The target is a Streptomyces protein containing an HNH endonuclease signature motif. Its site for the binder combines a helix near the N-terminus with a second helix and neighbouring strands and loops, presenting hydrophobic side chains among charged and polar ones.

Target sequence: MAVYDLRVFDRMTKLFREAPCLAKGLSLPCWQWTGTINRGGYGRISIKFDDGWRPCSVHRVAYQIFIGPIPDGLELDHLCRVRHCCNPWHLEPVTKTVNIRRGLVPITFGSWWRDRTHCVNGHEYTPDTTRWTPDGKRKCRPCERIHNRASRARHKSR

The starting design is a 66-residue minibinder: MSPKVRRLFERAGILLFRVQRAKSKEEKRKILKEMEEIAEELKKEGQKNDQFYILLKQFIKILKKQ

Structure prediction before any mutation:
């Protein structure tokens, strides 16, 4: 687990710039990196470790400081679509499978916490409310039922 | 992470930018006071060993010396 000190925290946050976030559903501004940008469009910061200086991805460092460890095998997805954004609440750790499914459906949430547990209409994903398509898309059964006129007719008390 | 703790950390993150851009010493003091209140709430929520909490406390201390 990476642990970062106050000097890294101070250096990093001084190089953020608030910018309006154009992605729908995100509640916070982007934190655009004003330092070095690598070839892929991501922010880069050199950090001294016990064994020397290493270049690091700023968005990964920010996530690890503000949120916590990035689970092994997961990637950070930029929900805002701005590659040099370092706002950790615009980042979501995802599997390759979820990344593929995300590419097949619009991103409508700003919070990775909400996307993990609830659909765009606020229904909680549980084993009973979730359907998986053969190509790996996650579907919300309550939403599917709402789009059916018979589903409206089924709305009822106990 | 509970929704309350998440909201507290999100608010703390916003204040970090605002305190560095405060236009007056009085505005800076007001923001630092809110950051301290959030830190105390986070401690009550069991976050005293969280990396961001620790850095937040250290950062507040440094800014108050300025």
């Amino acid at each position: 687990m990476a642990v970062y000190d106050l000097r890294v925290f101070d250096r990093m946050t001084k190089l953020f710039r608030e910018a309006p976030c154009l992605a729908k559903g995100l509640s916070l501004p982007c934190w655009q990196w004003t330092g070095t940008i690598n070839r892929g469009g991501y922010g880069r910061i050199s950090i001294k470790f016990d064994d020397g200086w290493r270049p690091c991805s700023v968005h990964r460092v920010a996530y690890q400081i503000f949120i916590g460890p990035i689970p092994d095998g997961l990637e950070l997805d930029h929900l805002c679509r701005v590659r040099h954004c370092c706002n950790p609440w615009h980042l979501e750790p995802v599997t390759k499978t979820v990344n593929i499914r995300r590419g097949l459906v619009p991103i409508t949430f700003g919070s990775w916490w909400r996307d993990r547990t609830h659909c765009v209409n606020g229904h909680e994903y549980t084993p009973d409310t979730t359907r998986w398509t053969p190509d790996g898309k996650r579907k919300c059964r309550p939403c599917e039922r709402i789009h059916n006129r018979a589903s409206r007719a089924r709305h009822k008390s106990r | 992470m509970s929704p309350k703790v998440r909201r507290l950390f999100e608010r703390a993150g916003i204040l970090l930018f605002r305190v560095q851009r405060a236009k007056s010493k009085e505005e800076k003091r007001k923001i630092l006071k809110e950051m301290e209140e959030i830190a105390e709430e986070l401690k009550k929520e069991g976050q005293k060993n969280d990396q961001f909490y620790i850095l937040l406390k250290q950062f507040i201390k440094i800014l108050k010396k300025q």

The binder meets the site with its first and third helices. All structures and outcomes described here are computed predictions, and none has been measured in an experiment.

## Trial 1: E10V

Q: What is the predicted effect of E10V on binding?

A: Decline. Binder E10, in helix 1, rests against target W89. The valine variant cannot be placed reliably on the target, so its contacts are unknown. A short, branched side chain may reach the tryptophan poorly, and valine also suits helices less well. The starting design stays.

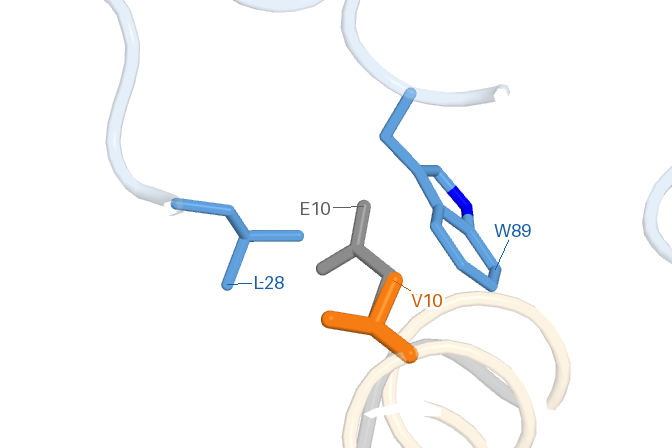
E10V laid onto the earlier pose near target L28 and W89, with the old side chain gray, the new one orange and target residues blue. Dashes in these pictures mark polar contacts in a single prediction; the description keeps to bonds found in a majority of the models.

## Trial 2: L55M

Q: What would you expect if L55M were applied to the binder?

A: Expect weaker binding. Binder L55, in helix 3, touches target D5, L6, F9 and I65, and methionine keeps all but D5. Binder Q20 gains a hydrogen bond to target D10, but contacts with target Y4, W31 and F66 disappear. Leucine's branched shape may seat the whole interface better, and it stays.

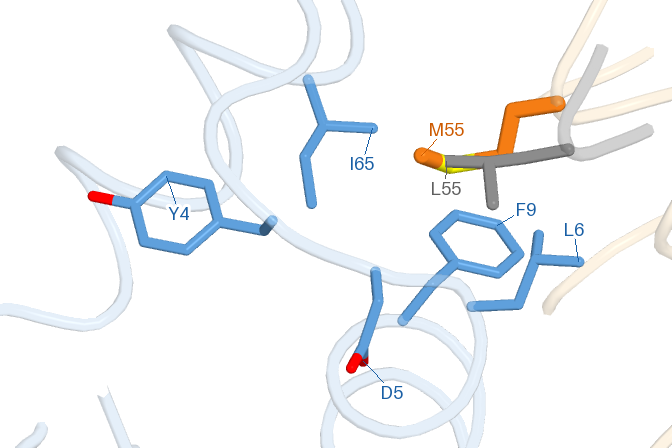
L55M among target Y4, D5, L6, F9 and I65.

## Trial 3: F17H

Q: How does F17H alter the interaction with the target?

A: The predicted interaction is diminished. Binder F17, in helix 1, lies against target F16 and W31. No dependable arrangement emerges with histidine, whose polar ring is plausibly a poor partner for this hydrophobic patch. The edit is dropped.

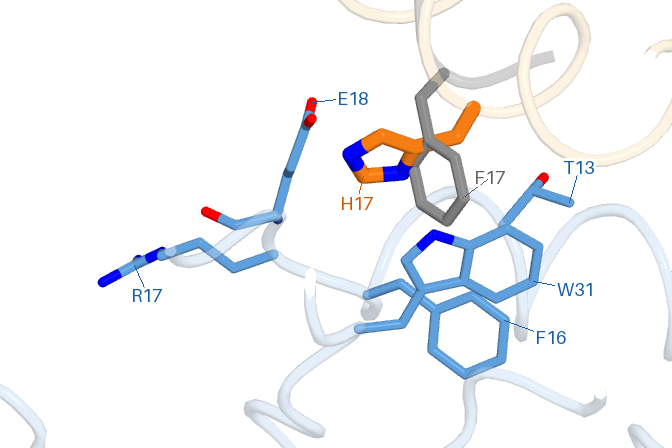
F17H beside target T13, F16, R17, E18 and W31.

## Trial 4: E10Q

Q: Does E10Q make the binder–target association less stable?

A: No, the modelled association becomes more stable. Glutamine keeps glutamate's contact with target W89 and adds target L28. It has similar reach without the charge, which probably suits these nonpolar neighbours. The E10Q variant becomes the best design so far.

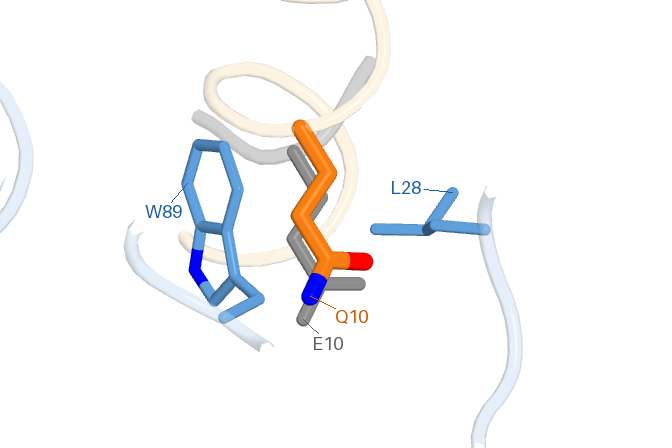
E10Q next to target L28 and W89.

## Trial 5: F9W/F17W

Q: Which word sums up the predicted effect of F9W/F17W on binding?

A: Decline, and a large one. Beforehand, binder F9 in helix 1 touches target W89, and binder F17 touches target F16 and W31. The variant's placement is uncertain. The larger rings may crowd the interface, but neither edit can be blamed alone, and both are dropped.

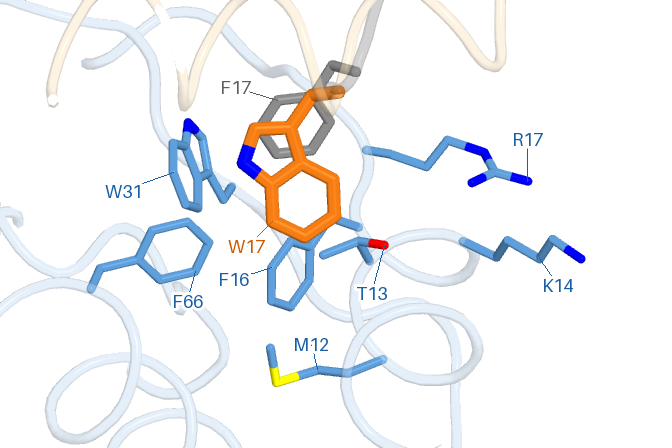
F17W laid onto the earlier pose, near target T13, F16, W31 and F66.

## Trial 6: F17I

Q: What should you expect from a binder carrying F17I?

A: Expect weaker binding, likely. Isoleucine keeps the contacts with target F16 and W31 and adds T13, but the binder shifts. Binder Q20 trades contact with target K14 for a hydrogen bond to D10, while binder R21 moves from target R17 toward T13 and F16. The smaller side chain may require a less favorable seating in this design. F17 stays.

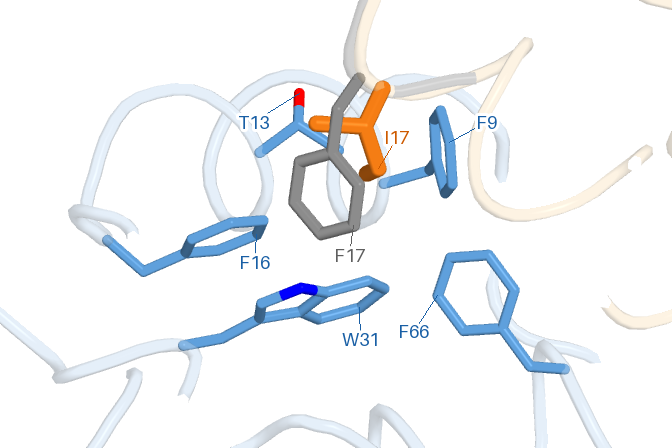
F17I near target T13, F16 and W31, with the old binder laid onto the new pose.

## Trial 7: L55M/Q58Y

Q: What does L55M/Q58Y do to the interaction?

A: The computed interaction is greatly diminished. Binder L55 sits among target D5, L6, F9 and I65, and binder Q58, a turn along helix 3, touches target L6. The new contacts cannot be trusted. L55M is unfavorable alone, and the bulky tyrosine may compound the problem, though it is not tried separately. Neither edit is kept.

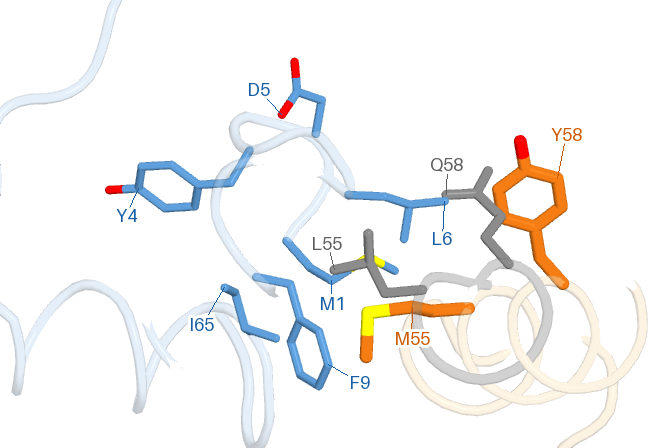
L55M/Q58Y with target D5, L6, F9 and I65.

## Trial 8: F9K

Q: Does F9K make the association less stable?

A: No, it is predicted to become far more stable. Lysine preserves the phenylalanine's contact with target W89 and adds a hydrogen bond to the backbone of target F66. Its hydrocarbon stem can lie along a ring while its amino group reaches a carbonyl, a likely reason for the gain. Binder M1, L16 and F17 also pick up target I67, T13 and E18 respectively, while binder L55 loses target L6. F9K joins E10Q in the best design so far.

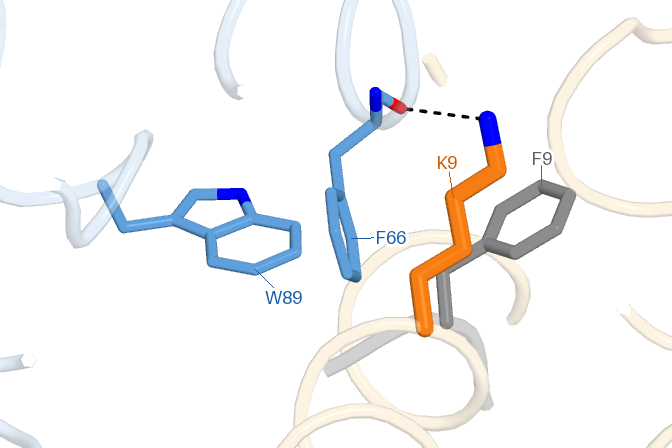
F9K beside target F66 and W89.

## Trial 9: Q51N

Q: What is the predicted consequence of Q51N for binding?

A: Decline. Binder Q51, in helix 3, hydrogen-bonds to the backbone of target A2 and Y4 and rests on V3 and I65. Asparagine only grazes target A2, Q64 and I65. It carries the same amide on a chain one carbon shorter, which suggests that reach matters. Q51 stays.

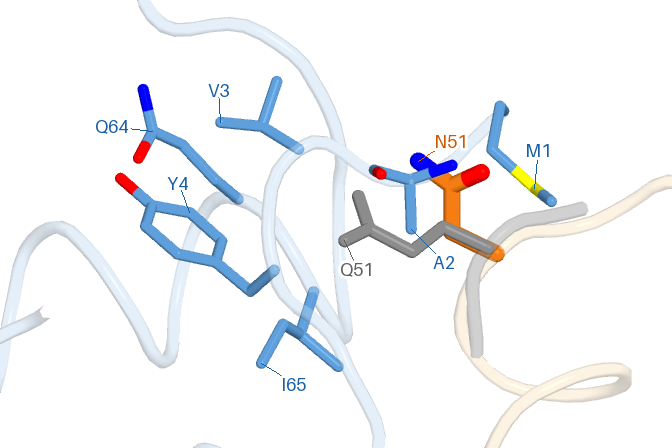
Q51N among target A2, V3, Y4, Q64 and I65.

## Trial 10: Q20N/F59S

Q: What would you expect if Q20N/F59S were tested against the target?

A: Expect roughly unchanged binding. Binder position 20, in helix 1, loses its hydrogen bonds to target D10 and T13 but still touches K14. In helix 3, binder F59 covers target L6, F9 and D10, whereas serine merely brushes L6 and F9. Binder I62 also loses target L6. A salt bridge gained between binder R18 and target E18 may partly compensate. The edits are not adopted.

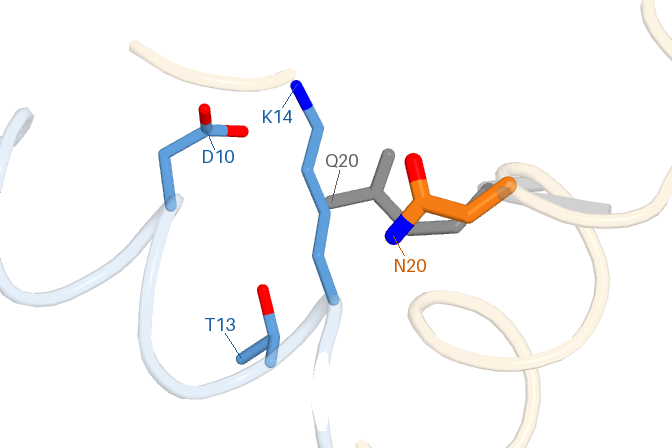
Q20N near target D10, T13 and K14.

## Trial 11: Q51R

Q: How does the interaction respond to Q51R?

A: It is predicted to weaken. Arginine keeps the hydrogen bond to the backbone of target Y4, but only touches A2 and gives up V3 and I65. Together with Q51N, this suggests that the site favors an amide at glutamine's length. The edit is dropped.

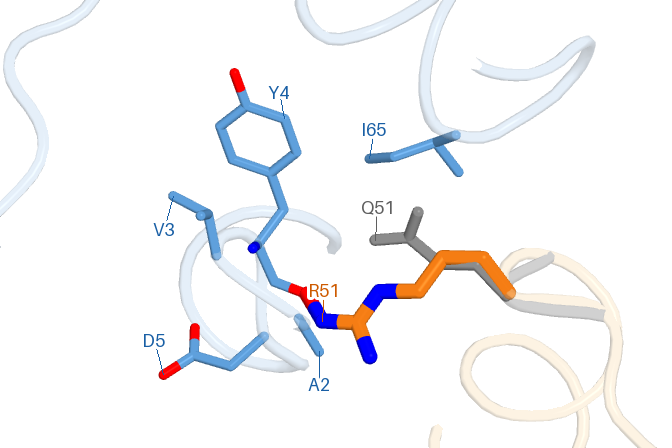
Q51R near target A2, V3, Y4 and I65, with the old binder laid onto the new pose.

## Trial 12: Q20N

Q: Does Q20N alone make the association less stable?

A: No, computed stability is about the same. Asparagine again keeps target K14 and loses the hydrogen bonds to target D10 and T13. Such bonds may be worth little when water can replace them. Q20 stays.

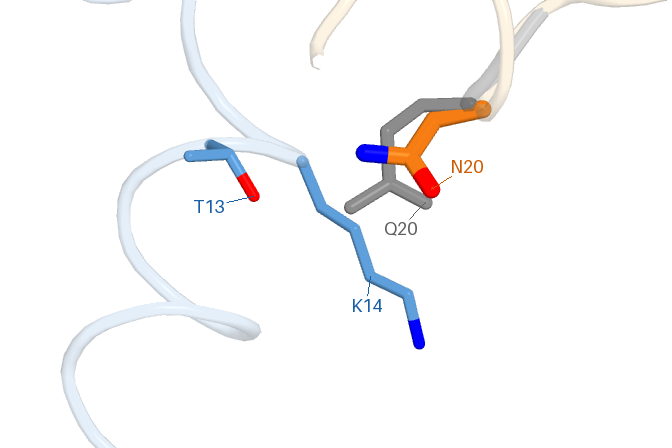
Q20N beside target T13 and K14, with the old binder laid onto the new pose.

## Trial 13: R21A/F59A

Q: What verdict describes the predicted effect of R21A/F59A on binding?

A: None, or nearly so. Binder R21, in helix 1, hydrogen-bonds to the backbone of target F16 but sits near the like-charged target R17. Alanine makes no lasting contact, so an attraction and a repulsion may vanish together. Binder A59 only skims target L6 and F9, where phenylalanine lies firmly. Binder Q20 loses its hydrogen bonds to the target, while binder R18 gains a salt bridge to target E18. Neither edit is carried forward.

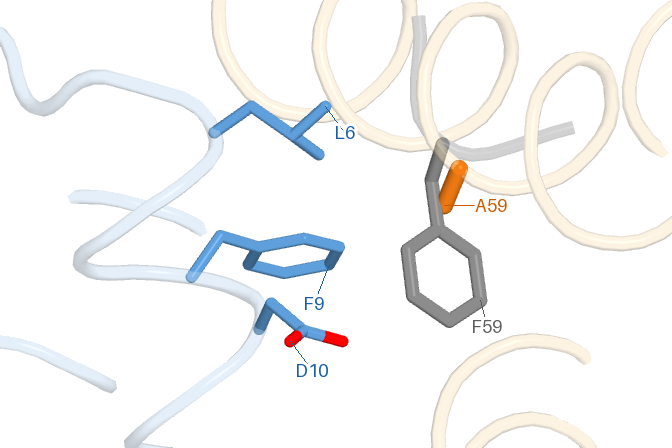
F59A facing target L6, F9 and D10.

## Trial 14: Q20D

Q: What would you expect after applying Q20D?

A: Expect much the same binding. Aspartate gives up the hydrogen bonds to target D10 and T13 and scarcely reaches K14, while binder K9 gains contact with target F66. Position 20 again appears to contribute little, and the best design so far is unchanged.

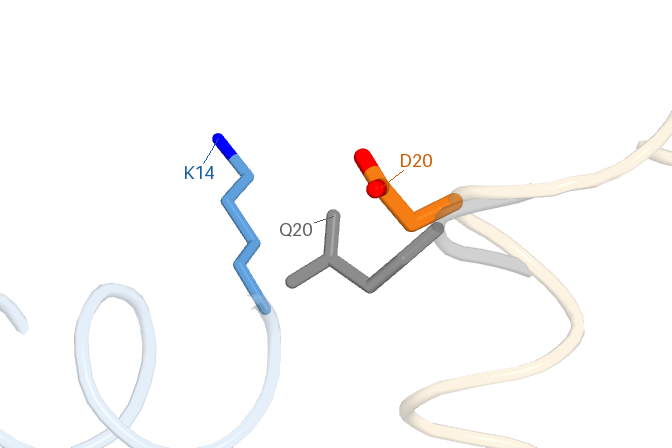
Q20D near target K14, with the old binder laid onto the new pose.

## Trial 15: Q20E

Q: How does Q20E alter the interaction?

A: It leaves the modelled interaction essentially unaltered. Glutamate still touches target K14, but loses the hydrogen bonds and puts a negative charge near target D10. Binder L16 and F17 lose target T13 and E18 respectively. The positive K14 may offset the repulsion at an already tolerant position. Q20 stays.

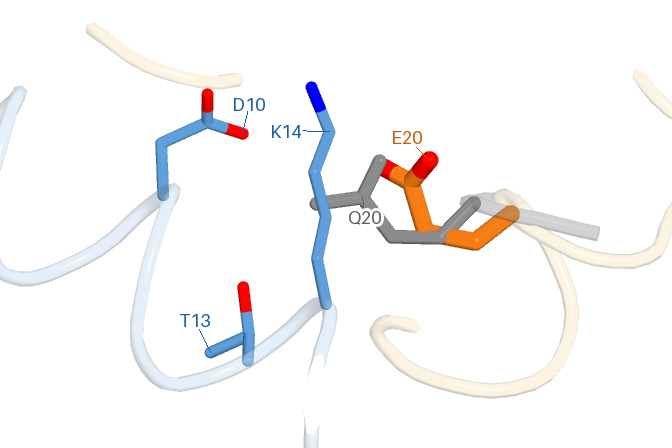
Q20E with target D10, T13 and K14.

## Trial 16: Q10F/R21Q

Q: Does Q10F/R21Q make the association less stable?

A: Yes, it is predicted to become less stable. Phenylalanine retains target L28 and W89 and adds P29 and W31. Binder Q21 loses arginine's bond to the target F16 backbone and finds no steady partner. Binder F17 loses target E18, and binder Q20 its hydrogen bond to target D10. Wider contact at one position evidently need not improve the whole, though the two edits cannot be separated. Both are dropped.

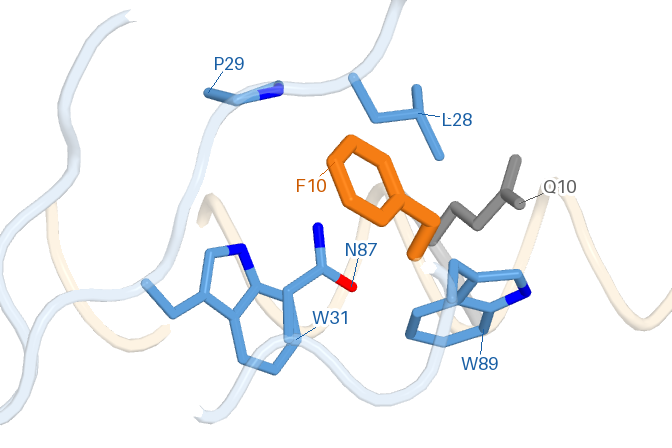
Q10F among target L28, P29, W31 and W89.

## Trial 17: F17I/I62K

Q: What does F17I/I62K bring to predicted binding?

A: Improvement. Binder I17 keeps phenylalanine's contacts with target F16, E18 and W31, and nearby binder I14 gains target E18, P29 and W31. In helix 3, binder K62 keeps isoleucine's contact with target L6 and adds a salt bridge to target D10. F17I alone fares worse in trial 6, but that design lacks both F9K and I62K, so context may matter and neither new edit earns sole credit. Both enter the best design so far.

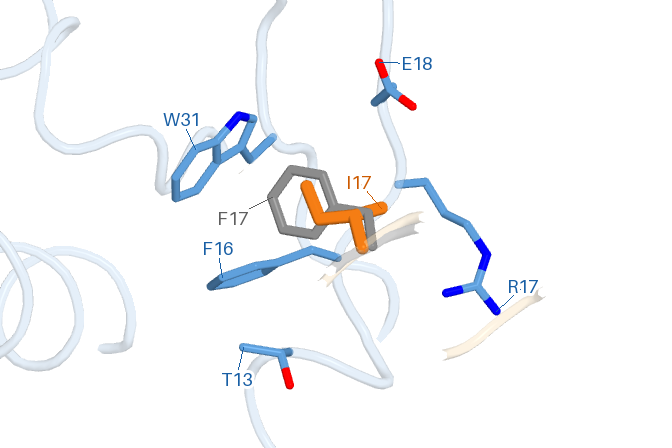
F17I near target F16, E18 and W31, with the old binder laid onto the new pose.

## Trial 18: K62V

Q: What would you expect if the binder carried K62V?

A: Expect roughly unchanged binding. Valine loses the salt bridge to target D10 and makes only glancing contact with target L6, while binder K9 gains contact with target F66. The bridge therefore seems dispensable, and is unlikely to explain the previous gain by itself. K62 stays.

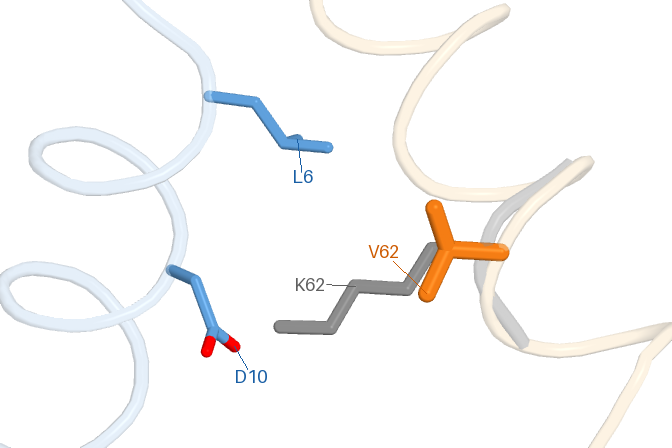
K62V beside target L6 and D10.

## The resulting design

The best design overall carries F9K/E10Q/F17I/I62K and is predicted to bind far better than the start, with a confidently modelled interface.

Final sequence: MSPKVRRLKQRAGILLIRVQRAKSKEEKRKILKEMEEIAEELKKEGQKNDQFYILLKQFIKKLKKQ

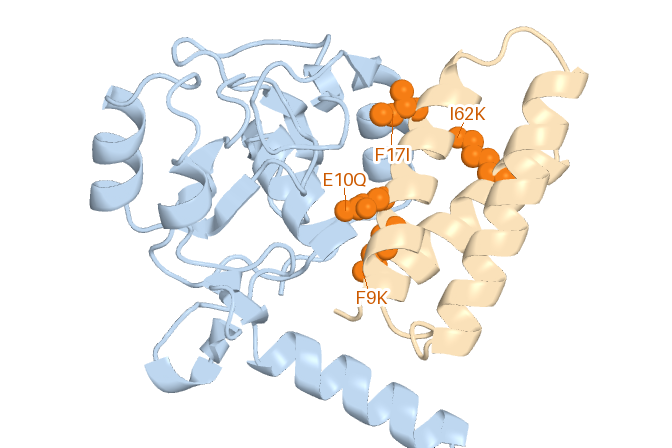
The whole final complex, with the target pale blue, the binder pale orange and the side chains that differ from the start as orange spheres.

## What this target wants from a binder

Around target W89, the predictions favor long side chains with polar tips: lysine at binder position 9, reaching the target F66 backbone, and neutral glutamine at position 10. Binder position 17 appears to need a hydrophobic side chain against target F16 and W31, with isoleucine favored only in the design that also carries K9 and K62. On helix 3, the predictions favor glutamine at 51, bonding to the target's N-terminal backbone, and leucine at 55, against target F9 and I65.

Binder position 20 accepts several polar side chains, 62 accepts valine in place of lysine, and 21 and 59 tolerate small residues in the pairs tried. The predictions disfavor valine at 10, histidine at 17, asparagine or arginine at 51 and methionine at 55. They also count against Q10F/R21Q and, most strongly, the bulky pairs F9W/F17W and L55M/Q58Y.